The target is the PKHD-type hydroxylase PMT_0286 from Prochlorococcus marinus.

Target sequence: MEPLTHPLLDEATVSQLRATLLADETSWQDGRKTAGYQAAEVKNNLQLDRNSKTAKENSQLVIKQLESDPLVKSFALPRHIHGVMFSRSGIGQGYGMHVDNAYMSSGRSDLSFTLFLNEPESYEGGALCIQTLQDSKQVKLPAGQVIIYPSTSLHAVETVTAGERLVCVGWIQSYISSNEDRTILFGLNAGARALLAEHGRSPELDLIFQAYTNLLRRLGS

Starting minibinder sequence: SFDELPPEGMENMDKEEYREWLENQLFNLKNFLMELQRMLARGGLSPKQEARGKELIEEVKKYIAQAQEELAKQ

The predicted pose of the binder on its target:
């Protein structure tokens, strides 16, 4: 399943969100490894306290945007968006190559998302790297754009070498846990909607949309 | 350039949570490796995809070894 890149927040909204997050100077917490003394001394990776008012309000804004976006809805089939967090990565910070766990305390992780909150020109390094059989994708999107990709993907974040990377990340529990089934359903729905737009409603399209809905029930978990 | 940091989106982990995360990561990486090996064995890949798959297998083996070493320190 290929990742989706998509504009989620317009310039005014993302600028306001970024300003609100950065204005809260008390709710940012050091990110760290918990595996001993050397890991505890690593810093310059800040995560917004999920219990802060800033995090709760702005997480809900992002969740509502994802849930209401027609393309995100058809691509991800979101049932539950969870684990939403805001992260700041300064010079020397990145995230090592990994595969996300299938189950988090907050829900099942079928898809991961990264919403970029500052412009790619404002920092160096810090690309999201997703390994596929076709290539190694390096993703550094404009502010307000999101990438949604399978949580089964091997991925990392390049070390930041200048500036600061600001993102919102999280997971989506989909109605459809299978990457292959989501891809099939996405293509079927996209094709049917394109035919609807070109030719209008028909009994044939009604049957296709009925089949689509019944496939959602059969393939859902 | 890819340092061994916690995955993005994870909160701070205590020692027990980190050990469990490493065990899950080993399971996830080994499954990922097995799927790559099965895809290559089936055939039907382009020469470019075959070369890419072999390269990725070697990278994943390195990540498995790193996770095993880190887990042994726990």
């Amino acid at each position: 399943m290929e990742p989706l890149t998509h504009p989620l927040l317009d310039e005014a909204t993302v600028s306001q969100l970024r300003a609100t997050l950065l204005a809260d100077e008390t709710s940012w917490q050091d990110g760290r490894k918990t595996a001993g003394y050397q890991a505890a001394e690593v810093k310059n990776n800040l995560q917004l306290d999920r219990n802060s008012k800033t995090a709760k309000e702005n997480s809900q804004l992002v969740i509502k945007q994802l849930e209401s976006d027609p393309l995100v809805k058809s691509f991800a089939l979101p049932r539950h968006i969870h684990g939403v967090m805001f992260s700041r990565s300064g010079i020397g910070q990145g995230y090592g190559m990994h595969v996300d766990n299938a189950y988090m305390s907050s829900g099942r992780s079928d898809l991961s998302f990264t919403l970029f909150l500052n412009e790619p020109e404002s920092y160096e390094g810090g690309a999201l790297c997703i390994q596929t059989l076709q290539d190694s994708k390096q993703v550094k999107l404009p502010a307000g754009q999101v990438i949604i990709y399978p949580s089964t993907s091997l991925h990392a974040v390049e070390t930041v070498t200048a500036g600061e990377r600001l993102v919102c990340v999280g997971w989506i529990q989909s109605y459809i846990s299978s990457n292959e089934d989501r891809t099939i359903l996405f293509g079927l729905n996209a094709g049917a909607r394109a035919l609807l737009a070109e030719h209008g409603r028909s009994p044939e399209l009604d049957l296709i949309f009925q089949a689509y809905t019944n496939l959602l029930r059969r393939l859902g978990s | 350039s890819f340092d061994e940091l916690p995955p993005e989106g994870m909160e701070n982990m205590d020692k027990e949570e980190y050990r469990e995360w490493l065990e899950n990561q080993l399971f996830n990486l080994k499954n990922f490796l097995m799927e790559l090996q099965r895809m290559l064995a089936r055939g039907g890949l382009s020469p470019k995809q075959e070369a890419r798959g072999k390269e990725l297998i070697e990278e994943v083996k390195k990540y498995i070894a790193q996770a095993q070493e880190e887990l042994a320190k726990q």

All structures and binding outcomes described here were computed, and none was measured.

The first step, Asp14Thr in the binder's N-terminal loop, ranked about level with the starting design. Neither side chain made steady contact with the target. The pose shifted, and contacts were traded elsewhere: binder Ser1 gained a hydrogen bond to target Arg165, for example, while binder Met13 left target Thr34. The starting design remained the incumbent, the best design so far and the basis for the next step.

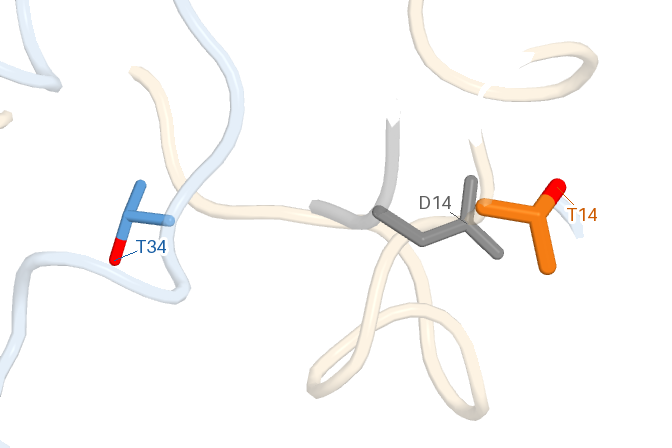
Asp14Thr is shown with target Thr34, with the old side chain in gray, the new one in orange and the target in blue. Only one of the repeated predictions is pictured each time, with dashes for its possible hydrogen bonds; the text goes by what most predictions agree on, which may be fewer bonds.

Step 2 combined Pro7Gln, Gly9Tyr and Arg52Phe, and predicted affinity fell sharply. Binder Pro7 had rested against target His98, while Arg52, on the binder's second helix, had hydrogen-bonded to target Gln131 and the backbone of Thr132 and Asp135. Phenylalanine cannot make those bonds, but the variant had no reliable pose, and either loop mutation could also be responsible.

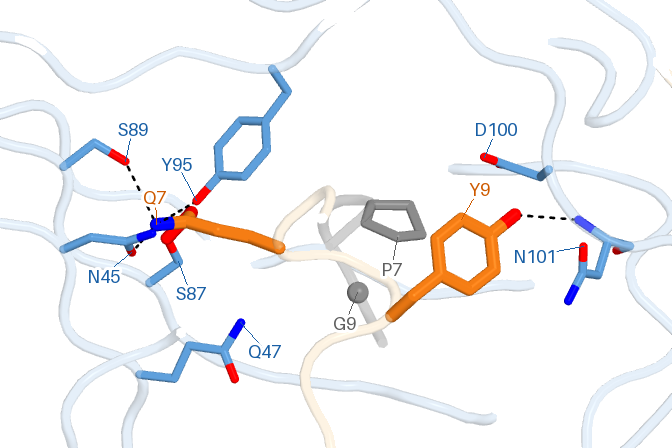
Pro7Gln and Gly9Tyr are shown with target Asn45, Gln47, Tyr95 and Asp100.

In step 3, Leu5Asp, Asn28Asp and Tyr63Glu together ranked far worse. Binder Leu5 had no steady partner, but Asn28 had packed against target Val99 and hydrogen-bonded to Asn101, and binder Tyr63 had covered target Met97 and Leu154. Placing charges beside these nonpolar residues may be costly, although no dependable pose emerged to support that reading.

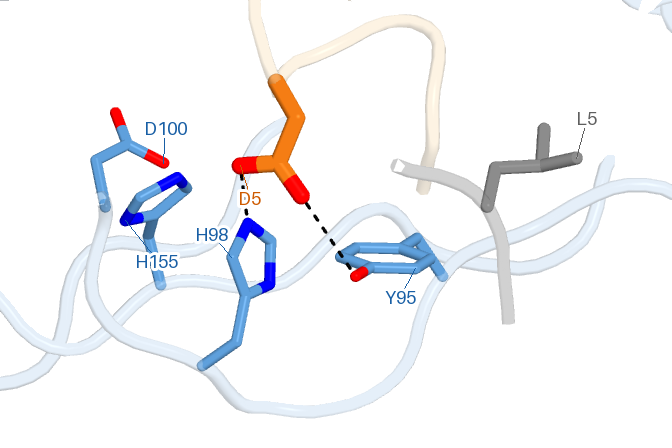
Leu5Asp is shown with target Tyr95, His98, Asp100 and His155.

The combination of Glu8Ile, Gln25Tyr and Leu36Trp in step 4 was computed to be unfavorable. Binder Glu8 had formed a salt bridge with target Arg165, which isoleucine cannot do. On the binder's first helix, Gln25 had lain against target His98 and hydrogen-bonded to the Val99 backbone, while binder Leu36 had only grazed target Leu133. Lost polar contacts or added bulk could explain the result, but the new pose was uncertain.

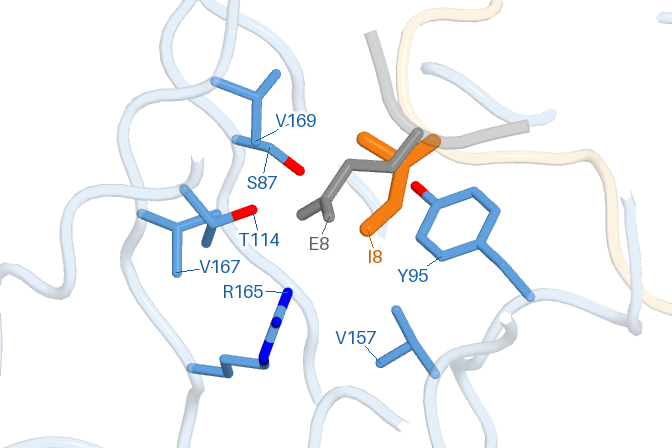
Glu8Ile is shown with target Tyr95, Val157, Arg165 and Val169.

Predicted affinity fell with Leu29Ser, the sole mutation of step 5. This leucine in the first helix had only brushed target Val99 and Leu154, yet the serine variant could not be placed with confidence. Leucine favors helices and packs well between them, so it may support the binder's own fold.

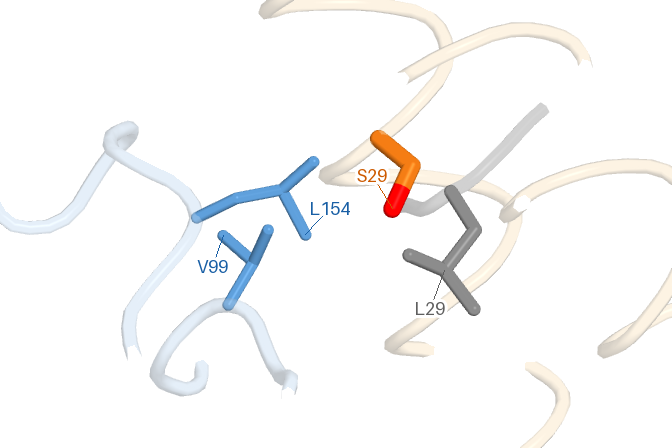
Leu29Ser is shown with target Val99 and Leu154.

Step 6 introduced Leu5Asn, Pro7Glu and Tyr63Gln, and ranked worse. Polar side chains replaced both the proline that met target His98 and the aromatic ring that met target Met97 and Leu154. A loss of packing is plausible, though the pose was unreliable and no single mutation can be blamed.

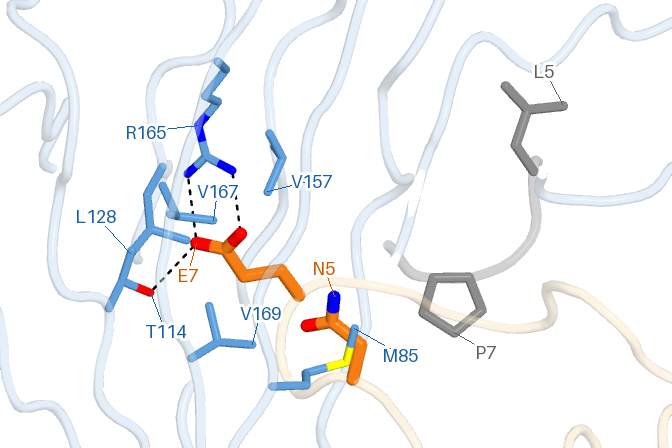
Pro7Glu and Leu5Asn are shown with target Met85, Val157, Arg165 and Val169.

With Pro6Gln, Met10Phe and Glu70Phe, step 7 left predicted affinity about the same. Binder Met10 had packed against target Trp171 and made a backbone hydrogen bond to target Gln47, whereas Phe10 made only glancing contacts. Position 6 stayed marginal, and position 70 had no steady partner. In the shifted pose, binder Gly9 took over the bond to Gln47 and binder Leu5 reached target Met97, which may have offset the losses.

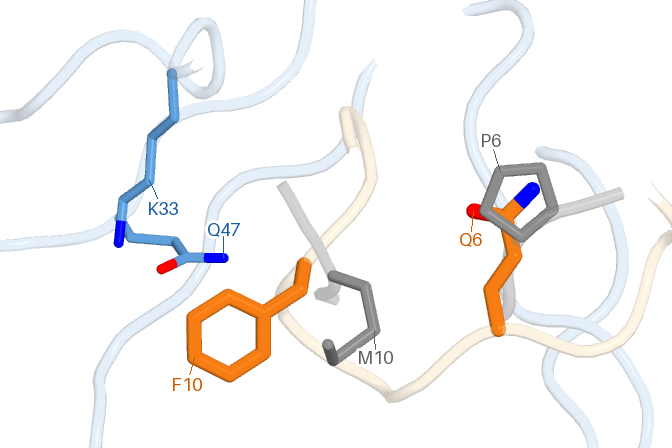
Met10Phe and Pro6Gln are shown with target Lys33 and Gln47.

Asp3Tyr, in step 8, was computed to be unfavorable. The aspartate had only skimmed target Tyr95, and the tyrosine variant gave no trustworthy pose. The contacts do not explain this result.

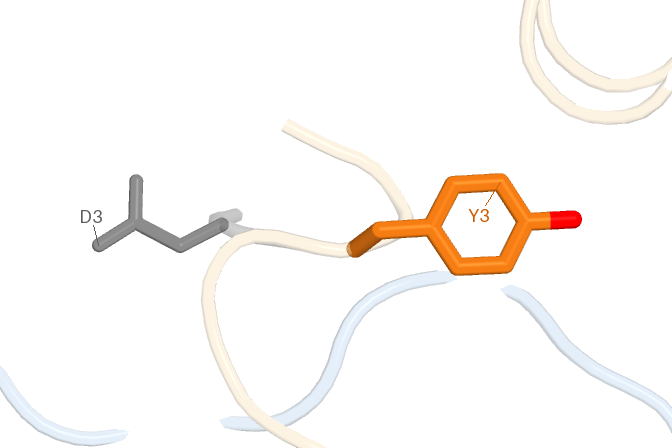
Asp3Tyr is shown with no target residue near enough to draw.

Step 9 made the mutations Gly9Glu, Met10Asn and Arg52Lys, and the ranking hardly moved. The pose shifted, and neither new loop residue held a steady contact. Binder Lys52 hydrogen-bonded to target Gln131 and Ser136 and lay along Thr132, Leu133 and Asp135. This suggests that another long, positively charged hydrogen-bond donor can stand in for arginine. The starting design was still the incumbent.

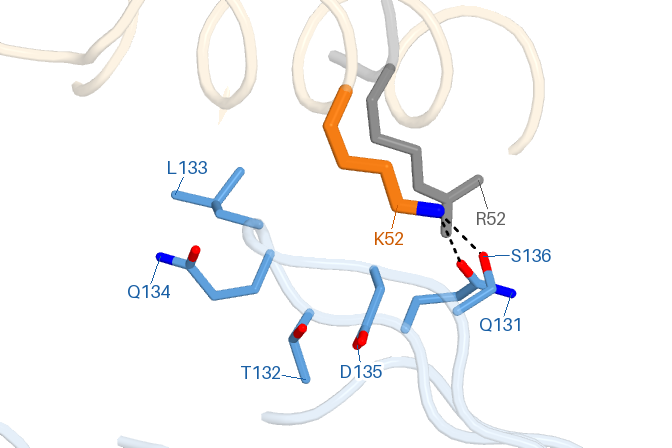
Arg52Lys is shown with the target stretch from Gln131 to Ser136.

Tyr63Phe, tried alone in step 10, probably ranked worse. Without its hydroxyl, the ring kept target Met97 but lost Leu154. Binder Gln25 also came off target His98, although the binder's loop gained hydrogen bonds to target Tyr37. The hydroxyl may help seat the ring, a tentative inference given the doubt in the outcome.

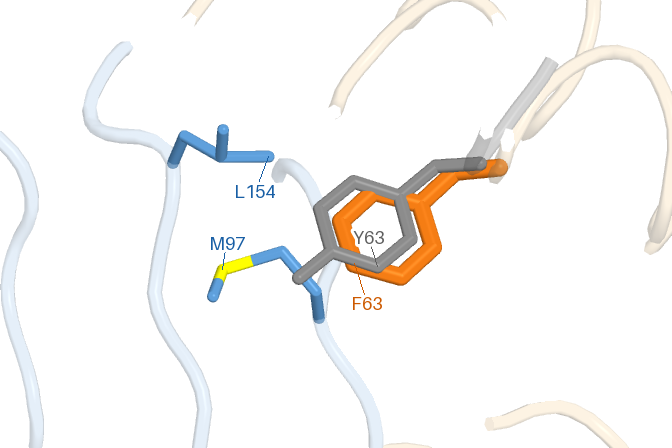
Tyr63Phe is shown with target Met97 and Leu154.

Step 11 combined Asp14Thr, Gln49Glu and Glu59Met, and predicted affinity rose greatly. Binder Thr14 still had no steady contact. On the second helix, Glu49 formed a hydrogen bond to target Gln134, which the glutamine had only brushed. Binder Met59 packed against target Gln131 and Leu154, where the glutamate had made no lasting contact.

A flexible nonpolar side chain plausibly suits that leucine better than a carboxylate does. Asp14Thr had been neutral alone, which points toward the two helix mutations without separating them. All three were carried forward in the new incumbent.

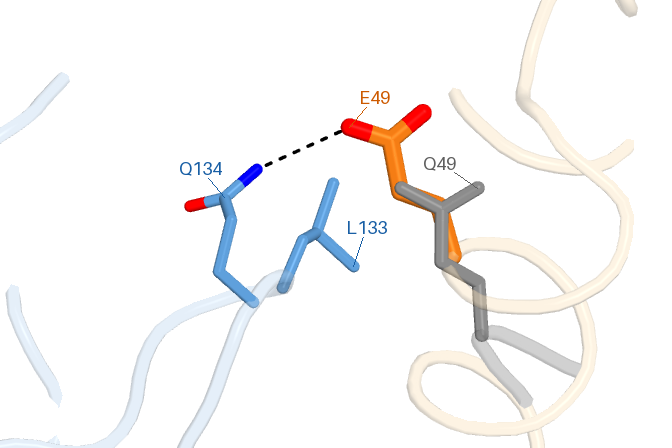
Gln49Glu is shown with target Leu133 and Gln134.

In step 12, Phe32Leu ranked better and was kept. The phenylalanine, on the first helix, had pressed against target Val99 and Leu154, whereas leucine touched those residues and Thr152 only lightly. As the pose shifted, binder Met13 and Tyr18 gained packing against target Tyr37, and binder Tyr63 against target Leu154. The smaller side chain may have let other parts of the binder settle more closely.

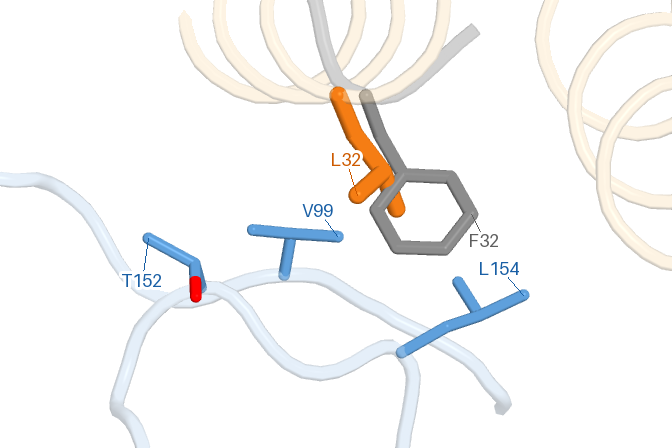
Phe32Leu is shown with target Val99, Thr152 and Leu154.

Predicted affinity fell when step 13 added Asp3Ser to that incumbent. The aspartate had been in faint contact with target Met85, Val169 and Trp171, and serine found no steady partner. The binder moved, losing the packing of Met13 and Tyr18 against target Tyr37 and a hydrogen bond from its Asn28 to the target's Val99 backbone. Since both a large and a small uncharged replacement were unfavorable, the charge of Asp3 may help position the loop.

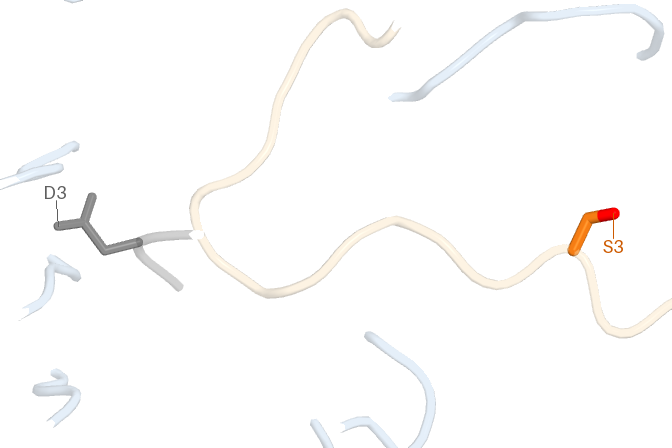
Asp3Ser is shown without target residues, as none lies close enough.

Step 14, Phe2Thr, was computed to be roughly neutral and was not kept. Binder Phe2 had leaned on target Tyr95, while threonine made no lasting contact, and binder Tyr18 left target Tyr37 as the pose changed. These aromatic contacts appear to have been dispensable.

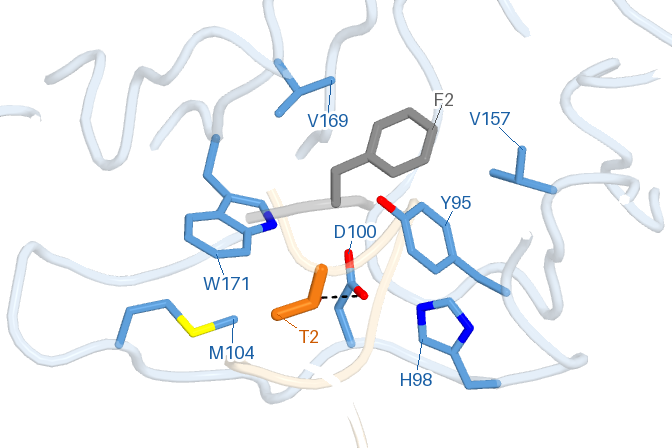
Phe2Thr is shown with target Tyr95, His98, Val169 and Trp171.

Glu49Met, in step 15, ranked about even with the incumbent, which stayed in place. Methionine preserved the packing against target Leu133 but gave up the hydrogen bond to Gln134, and a shift in pose exchanged several contacts elsewhere. That bond therefore seems inessential. This hints that Met59 mattered more in step 11, although it was never tested alone.

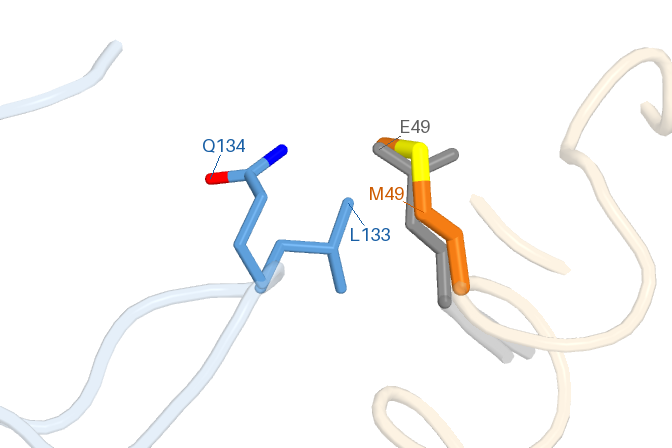
Glu49Met is shown with target Leu133 and Gln134.

Step 16, Met13Val, was computed to be favorable and gave a new incumbent. The methionine in the binder's loop had packed against target Tyr37, whereas valine had no steady target contact in the shifted pose. The contacts do not account for the gain, though a short, branched side chain might restrict the loop's motion.

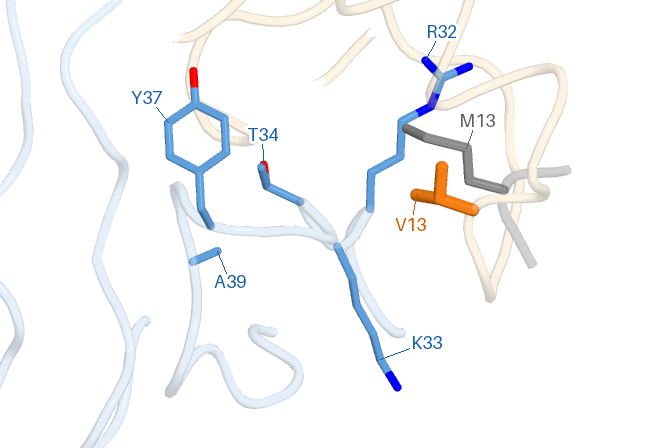
Met13Val is shown with target Arg32, Lys33, Thr34, Tyr37 and Ala39.

The best design overall carried Met13Val, Asp14Thr, Phe32Leu, Gln49Glu and Glu59Met. It ranked far better than the start, and its interface was predicted with confidence.

Final sequence: SFDELPPEGMENVTKEEYREWLENQLFNLKNLLMELQRMLARGGLSPKEEARGKELIEMVKKYIAQAQEELAKQ

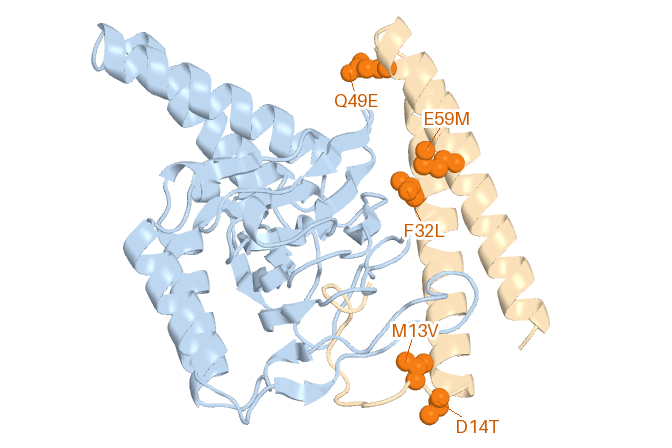
The whole final complex is shown with the target in pale blue, the binder in pale orange and the side chains that differ from the start as orange spheres.

For this target, the predictions favor an interface carried mainly by the binder's two helices. On the first, the amides of Gln25 and Asn28 hydrogen-bonded to the target's Val99 backbone, Asn28 also bonded to target Asn101, and binder Arg42 formed a salt bridge with target Glu180. Leucine was preferred to serine at binder position 29 and to phenylalanine at 32.

On the second helix, the predictions favor a long, positive donor at position 52, either arginine or apparently lysine, facing target Gln131 through Ser136. They also favor nonpolar packing beside it: binder Leu56 against target Gln131 and Leu133, binder Met59 against target Gln131 and Leu154, and a ring at 63, probably best as tyrosine, against target Met97 and Leu154. Position 49 accepted either glutamate or methionine.

In the binder's loop, the predictions favor aspartate at 3 and valine at 13, while the contacts at 2 and 10 appeared replaceable. They argue against serine at 29 and against tyrosine or serine at 3. With less certainty, because these mutations came in groups, they also argue against acidic residues at 28 or 63, glutamine at 63, and aromatic replacements for the hydrogen-bond donors at 25 and 52.